The target was Peptidase E from Bacteroidota.

Target sequence: MKHLKYFTLLIVIPLLAFSVHKYYISLCEIEYVEEQKSIQITLGMFIDDLEVTLNKSNDTILNLATTDEVKNIDKYYKSYLNKHFKIIVNNKLQIYNYIGKEYDGDLVRFYLEITNIKSINSIEVINNCLFETFEDQENIIKIKANNINKTFYLNRKNDKGLLKF

Starting binder: MKYRFFQYYYNKETDMLMALAQADNGDYYIFLIQGRRVRRIQLPAGASKEKVKALGKFLRRKEGGFEEIPN

A model of the two together, with the target as the first chain:
Amino acid sequence: MKHLKYFTLLIVIPLLAFSVHKYYISLCEIEYVEEQKSIQITLGMFIDDLEVTLNKSNDTILNLATTDEVKNIDKYYKSYLNKHFKIIVNNKLQIYNYIGKEYDGDLVRFYLEITNIKSINSIEVINNCLFETFEDQENIIKIKANNINKTFYLNRKNDKGLLKF
Amino acid sequence: MKYRFFQYYYNKETDMLMALAQADNGDYYIFLIQGRRVRRIQLPAGASKEKVKALGKFLRRKEGGFEEIPN
Repeated sequence: MKHLKYFTLLIVIPLLAFSVHKYYISLCEIEYVEEQKSIQITLGMFIDDLEVTLNKSNDTILNLATTDEVKNIDKYYKSYLNKHFKIIVNNKLQIYNYIGKEYDGDLVRFYLEITNIKSINSIEVINNCLFETFEDQENIIKIKANNINKTFYLNRKNDKGLLKF
Repeated sequence: MKYRFFQYYYNKETDMLMALAQADNGDYYIFLIQGRRVRRIQLPAGASKEKVKALGKFLRRKEGGFEEIPN
């Protein structure tokens, strides 16, 4: 039956199109380094996704990771991260140091640090980076502290993860 | 852009070289070189030499196995 196999093809093609949807992800790795009394953070996201977000929210063209990148890009990054990425340790909101960045292929990585943390009884991470731009964004948070490894999968419905020891 | 490299670390387990550098515009960088791959980490403008050394320590802790090598 010739027309039945064409109907089958019509059904399969849309299903394949759904399977190629781009997933919007970021990865944050957080480690408490007890011997240094510091929380060390690596936050990675796609350059293009961050650029769309920052250009829109600042009504400007930033040209991330190109020769035309604005010279004060770190000011935009610090401002954005301070708003959308928060760390609460022992029930106290922390100010983290922005210590560097790396462009690596399609990714940008931020290196952040919180110093003078003598002990950690609880840590809460709020990460709503890119949620205003991409409804399917998932922010993965991996925490290593006090011999515990925990992973949170944050999204628009839940932008925080809490780990108590 | 030209770089002056002033401090080196090597990890013989991973064959990775870390080189701390200052560019001719005064900005600081850390290079991670492993085989054919070169990664460049940039510090914010105006960061001190102490800040690039501190970030180097942060990165060496994450990788493990680095030892300083003489200039």

All structures and binding outcomes described here were predicted by computation, and none was measured in an assay.

## Step 1: positions 41 and 62

There was reason to expect that histidine in place of the binder's Ile41, with proline in place of Lys62, made binding far weaker. In the starting design, Ile41 lay against target Glu102 and Tyr111, and Lys62 formed a salt bridge with target Glu29. The variant could not be placed reliably on the target. A polar ring at a packing position or a proline within the helix could each have been responsible. The starting design remained the current lead.

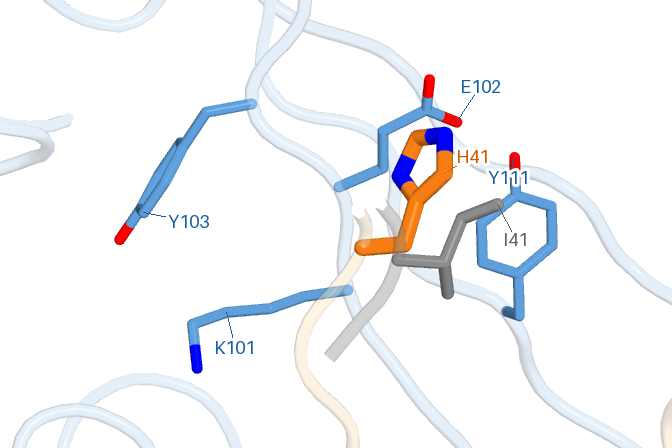
Histidine (orange) in place of Ile41 (gray), overlaid on the earlier pose, with target Lys101, Glu102, Tyr103 and Tyr111 (blue). Each close-up shows one of several predicted models, with close polar atoms joined by dashes; the discussion ignores those that don't recur across predictions.

## Step 2: positions 43, 45 and 61

Carrying alanine in place of Leu43, serine in place of Ala45 and histidine in place of Arg61, the binder was predicted to bind more strongly than the current lead. In the loop, Ala43 stayed at the edge of the interface, while Ser45 gained a backbone hydrogen bond to target Asp74. In the helix, His61 exchanged arginine's salt bridge with target Glu31 for a hydrogen bond and still rested against target Val33 and Gln40. Binder Gln42, Pro44 and Lys57 gained packing against target Lys101, Ile99 and Gln36, respectively. This step alone could not apportion the benefit, and all three substitutions were carried forward.

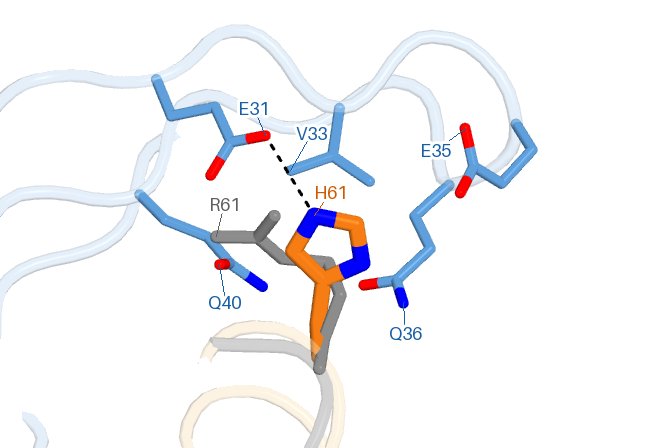
Histidine in place of Arg61, with target Glu31, Val33 and Gln40.

## Step 3: position 39

With lysine introduced in place of Arg39, the binder's predicted affinity fell sharply, and the current lead was kept. From the binder's strand, Arg39 had lain along target Glu102 and formed a salt bridge with it, despite the nearby positive charge of target Arg109. Lysine preserved the charge but yielded no dependable model of the complex, suggesting that arginine's reach or flat guanidinium group mattered.

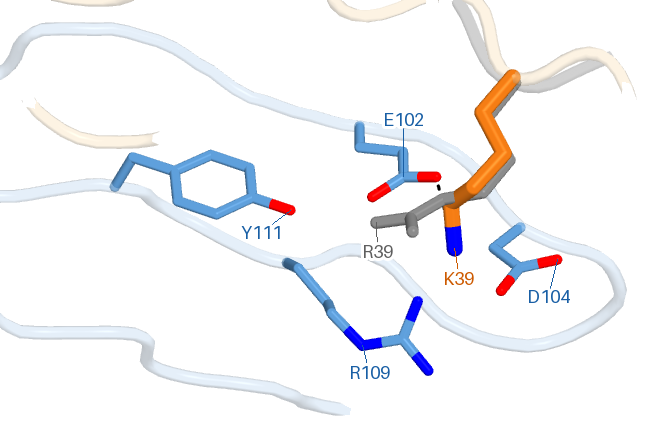
Lysine in place of Arg39, with target Glu102 and Arg109.

## Step 4: positions 41, 45 and 58

In the variant with lysine in place of Ile41, lysine in place of Ser45 and threonine in place of Phe58, modelled binding was far weaker than in the current lead. The binder's Phe58 had reached from the helix to target Gln40, Ile41, Ile99 and Tyr111, and its own Ile41 had shared that tyrosine. Ser45 had bonded to target Asp74. The variant's position was uncertain, and it was dropped. Lost hydrophobic packing was a plausible cause, although no substitution was isolated.

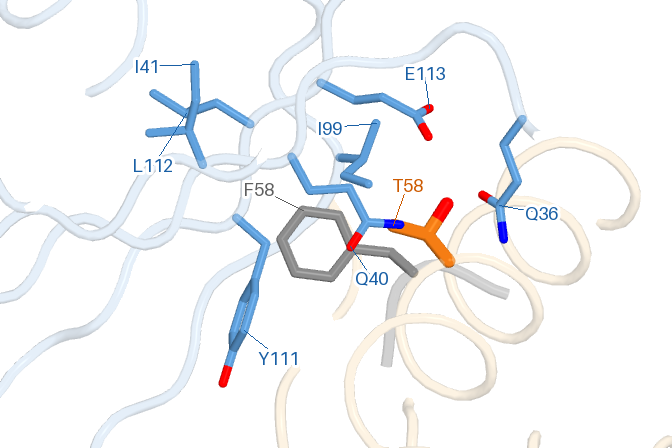
Threonine in place of Phe58, overlaid on the earlier pose, with target Gln40, Ile41, Ile99 and Tyr111.

## Step 5: position 55

With glycine in place of the binder's Leu55, computed affinity went down steeply. Leucine had covered target Ile99, Gly100 and Tyr111, and without it no convincing bound arrangement emerged. Glycine has no side chain and tends to destabilize helices, so it probably both emptied this nonpolar contact and loosened its support. Leu55 was retained.

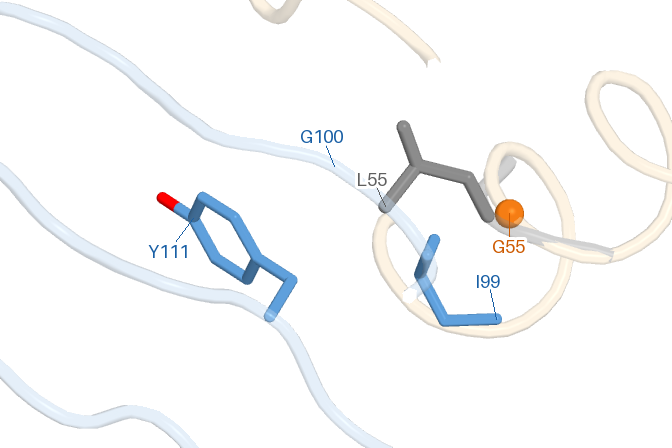
Glycine in place of Leu55, with target Ile99, Gly100 and Tyr111.

## Step 6: positions 39, 44 and 61

Glutamate in place of Arg39, tyrosine in place of Pro44 and asparagine in place of His61 were together expected to make binding far weaker. In the current lead, Arg39 paired with target Glu102, Pro44 sat against target Tyr98 and Ile99, and His61 bonded to target Glu31. The variant had no reliable placement and was set aside. Repulsion between the new glutamate and target Glu102 may have contributed, but the three effects could not be separated.

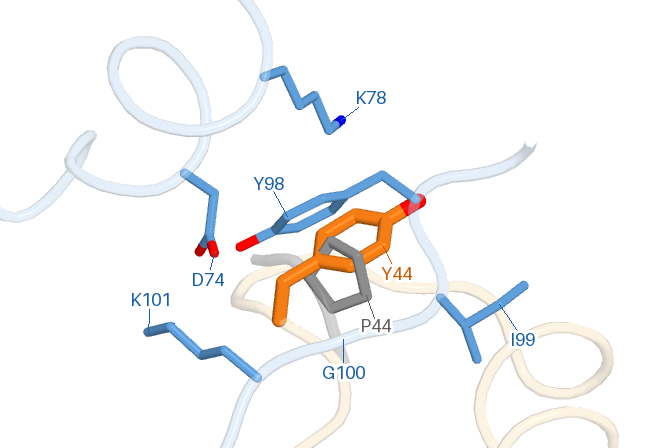
Tyrosine in place of Pro44, with target Asp74, Tyr98 and Ile99.

## Step 7: position 58

Carrying serine in place of Phe58, the binder was predicted to bind much more weakly than the current lead, which was kept. How it would sit on the target was unresolved. A small polar side chain presumably could not replace the ring's packing against target Gln40, Ile41, Ile99 and Tyr111.

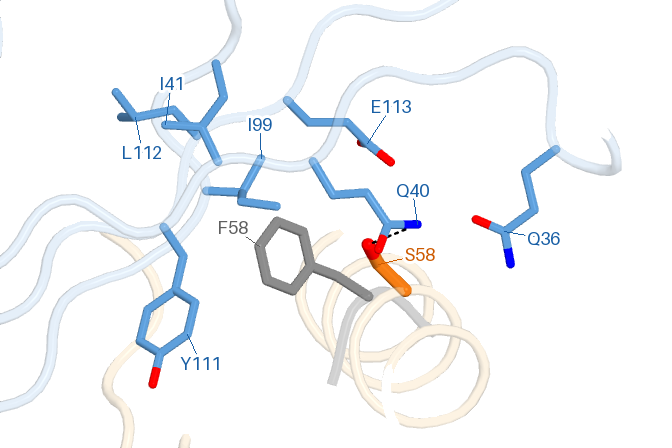
Serine in place of Phe58, with target Gln40, Ile41, Ile99 and Tyr111.

## Step 8: position 43

With leucine reintroduced in place of Ala43, the binder's computed affinity fell. Either residue only grazed target Ile99 and Gly100, but the neighbours changed. Binder Gln42 and Pro44 lost their packing against target Lys101 and Ile99, respectively, and Ser45 lost its hydrogen bond to target Asp74. All had appeared in step 2, which suggested that the smaller alanine let the loop settle against the target. Ala43 stayed.

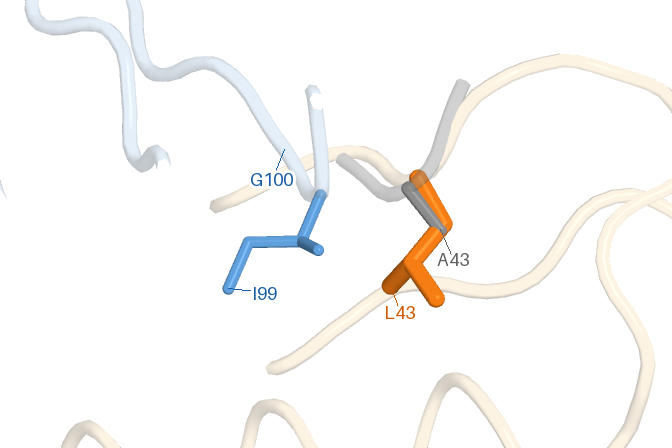
Leucine in place of Ala43, with target Ile99 and Gly100.

## Step 9: positions 55, 58 and 62

In the variant with tyrosine in place of Leu55, leucine in place of Phe58 and arginine in place of Lys62, predicted binding was far weaker than in the current lead. Binder Leu55 and Phe58 had both met target Ile99 and Tyr111, while Lys62 had paired with target Glu29. The substitutions broadly preserved the chemistry of this helix face, yet gave no trustworthy complex and were discarded. Side-chain shape may have mattered, though at which position was unclear.

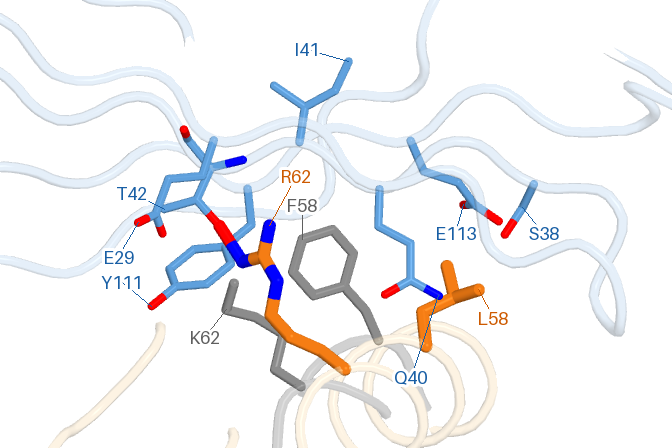
Leucine in place of Phe58 and arginine in place of Lys62, with target Glu29, Gln40 and Tyr111.

## Step 10: position 39

With histidine in place of the binder's Arg39, modelled affinity went down. Histidine still lay against target Glu102, but a hydrogen bond replaced the salt bridge, as would suit a shorter, mostly uncharged side chain. The penalty was smaller than with lysine, hinting that a flat, hydrogen-bonding group counted for more than charge alone. Arginine, which offers both, was retained.

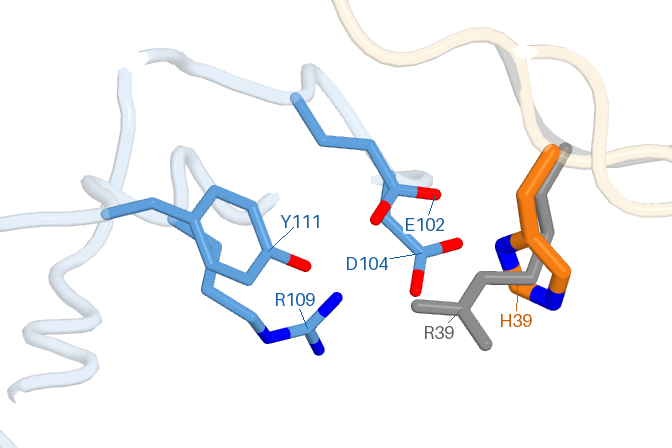
Histidine in place of Arg39, with target Glu102 and Arg109.

## Step 11: positions 37 and 39

There was reason to expect that asparagine in place of Arg37, with lysine in place of Arg39, made binding far weaker. These binder arginines had formed salt bridges with target Asp104 and Glu102, respectively, and the variant lacked a well-defined binding position. Because lysine at 39 had caused a large loss by itself, the effect of asparagine remained unknown. The current lead stood.

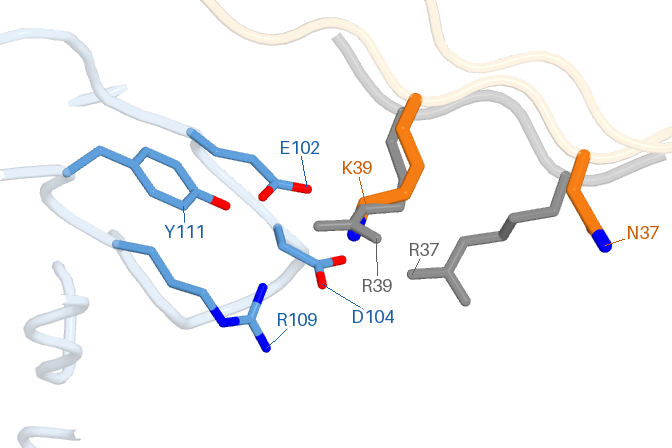
Asparagine in place of Arg37 and lysine in place of Arg39, with target Glu102, Asp104 and Arg109.

## Step 12: position 58

Carrying histidine in place of Phe58, the binder was predicted to bind more weakly than the current lead. The new ring kept contact with target Gln40, Ile99 and Tyr111 but no longer packed against target Ile41. Smaller and more polar than phenylalanine, it seemed to fill the site only partly, though better than serine. It was not adopted.

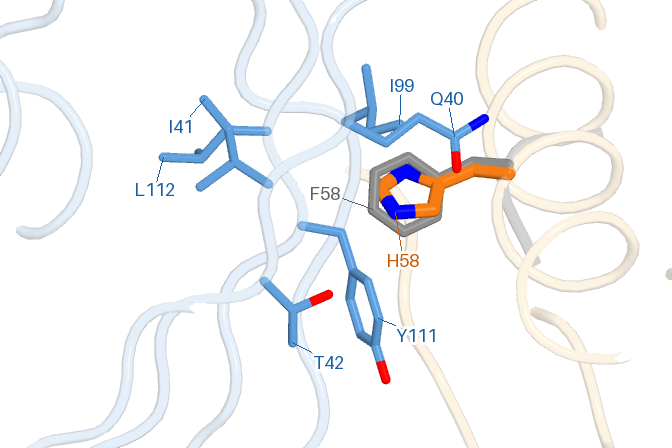
Histidine in place of Phe58, with target Gln40, Ile41, Ile99 and Tyr111.

## Step 13: position 58

With methionine introduced in place of Phe58, the binder's predicted affinity rose. Met58 fitted against target Gln40, Ile41 and Tyr111 but gave up Ile99. Binder His61 also lost its packing against target Gln40, and Lys62 its salt bridge with target Glu29, so the contacts did not explain the gain. A long, flexible nonpolar chain may simply have suited the surface better than either ring. The variant became the current lead.

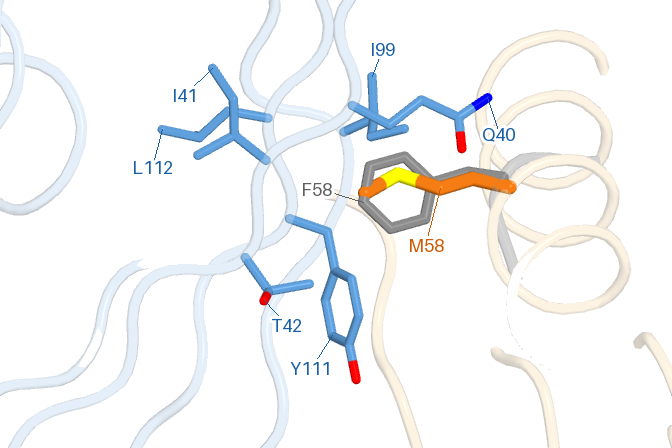
Methionine in place of Phe58, with target Gln40, Ile41, Ile99 and Tyr111.

## Step 14: positions 42 and 66

In the variant with aspartate in place of Gln42 and leucine in place of Phe66, computed binding was stronger than in the current lead. On the binder's strand, Asp42 kept the packing and backbone-to-backbone hydrogen bond with target Lys101, and replaced glutamine's other hydrogen bond to it with a salt bridge. Binder His61 also gained packing against target Glu31. Neither residue at loop position 66 touched the target consistently. The new charge pair was thus the likelier explanation, but it was not tested alone, and both substitutions were carried forward.

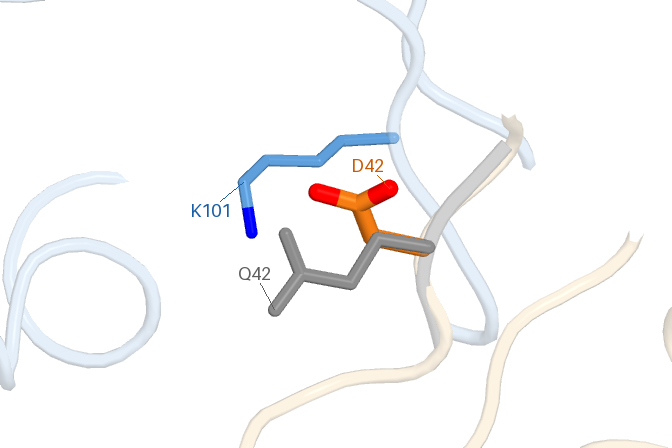
Aspartate in place of Gln42, with target Lys101.

## Step 15: position 54

With valine in place of the binder's Ala54, predicted affinity held roughly steady. Both side chains merely brushed target Ile99 and Glu113 from the helix, so the added bulk apparently found little to engage. Binder Lys51 lost its packing against target Ile99 at no evident net cost. The current lead was unchanged.

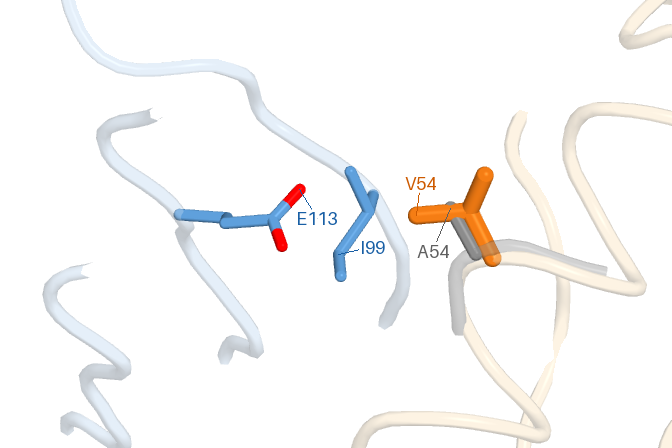
Valine in place of Ala54, with target Ile99 and Glu113.

## Step 16: position 57

Tyrosine in place of the binder's Lys57 was expected to make binding far weaker. Lysine had extended from the helix to lie against target Gln36, which tyrosine hardly reached, and binder Asp42 lost its packing against target Lys101. The rigid ring may have fitted less well than a flexible chain, although these modest changes did not fully explain so large a loss. Lys57 was kept.

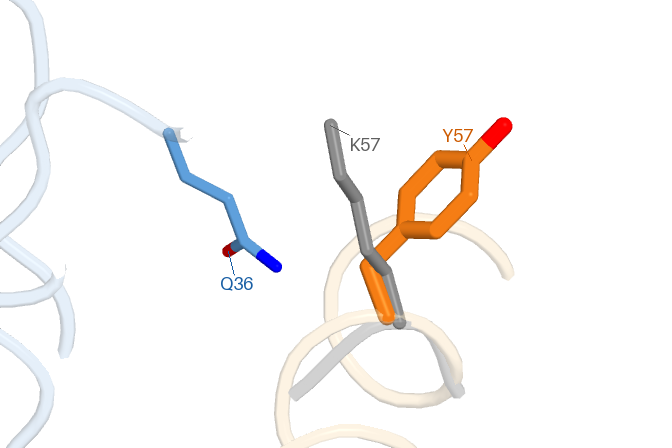
Tyrosine in place of Lys57, with target Gln36.

## Step 17: positions 37, 40 and 44

Carrying histidine in place of Arg37, tyrosine in place of Arg40 and glutamate in place of Pro44, the binder was predicted to bind far more weakly than the current lead. Position 37 lost its salt bridge with target Asp104 and had no lasting contact, while position 40 remained peripheral. Glu44 gained a salt bridge with target Lys78 and traded packing against target Ile99 for a backbone hydrogen bond. Binder Leu55 lost its packing against target Gly100. The new bonds may have been outweighed by losing the Arg37 charge pair or proline's rigidity, but no cause was isolated. None of the substitutions was kept.

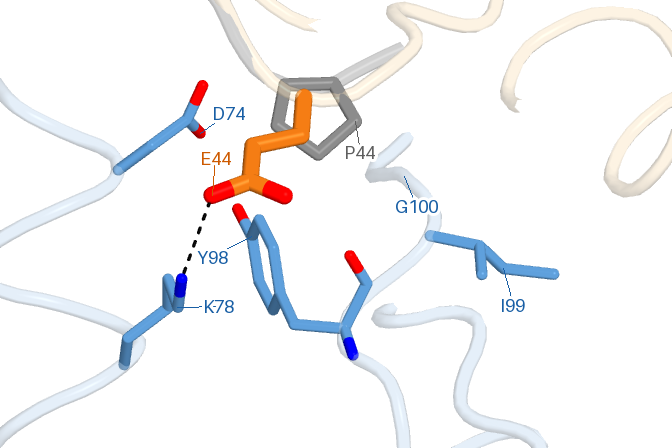
Glutamate in place of Pro44, with target Asp74, Lys78, Tyr98 and Ile99.

## The best design and the target's preferences

The design from step 14 was the best overall, with far stronger predicted binding than the start. It differed from the start in carrying Asp42, Ala43, Ser45, Met58, His61 and Leu66. Its interface was modelled with confidence and included the salt bridge between binder Lys62 and target Glu29 that had been absent in step 13.

Final binder: MKYRFFQYYYNKETDMLMALAQADNGDYYIFLIQGRRVRRIDAPSGASKEKVKALGKMLRHKEGGLEEIPN

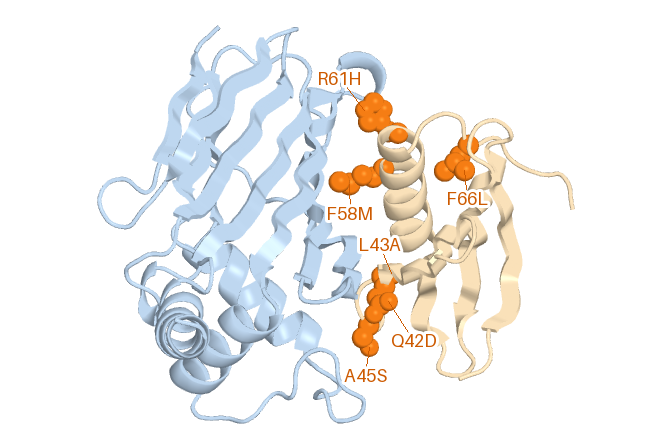
The whole final complex, with the target in pale blue, the binder in pale orange and side chains that differ from the start as orange spheres.

The predictions favored a binder that covered target Tyr111 and its surroundings with nonpolar side chains: Ile41 from the strand, and Leu55, Met58 and the unvaried Leu59 from the helix. At position 58, methionine ranked above phenylalanine, followed by histidine and then serine.

Around this core, they favored complementary charges, with binder Arg37, Arg39 and Asp42 facing target Asp104, Glu102 and Lys101, respectively, although only Arg39 was examined alone. They also preferred a small residue at binder position 43 and lysine at 57, beside target Gln36. Binder Pro44, Ser45, His61 and Lys62 added contacts but were changed only in combination.

The substitutions to avoid, by these predictions, were lysine or histidine at 39, leucine at 43, glycine at 55, tyrosine at 57, and small or polar side chains at 58.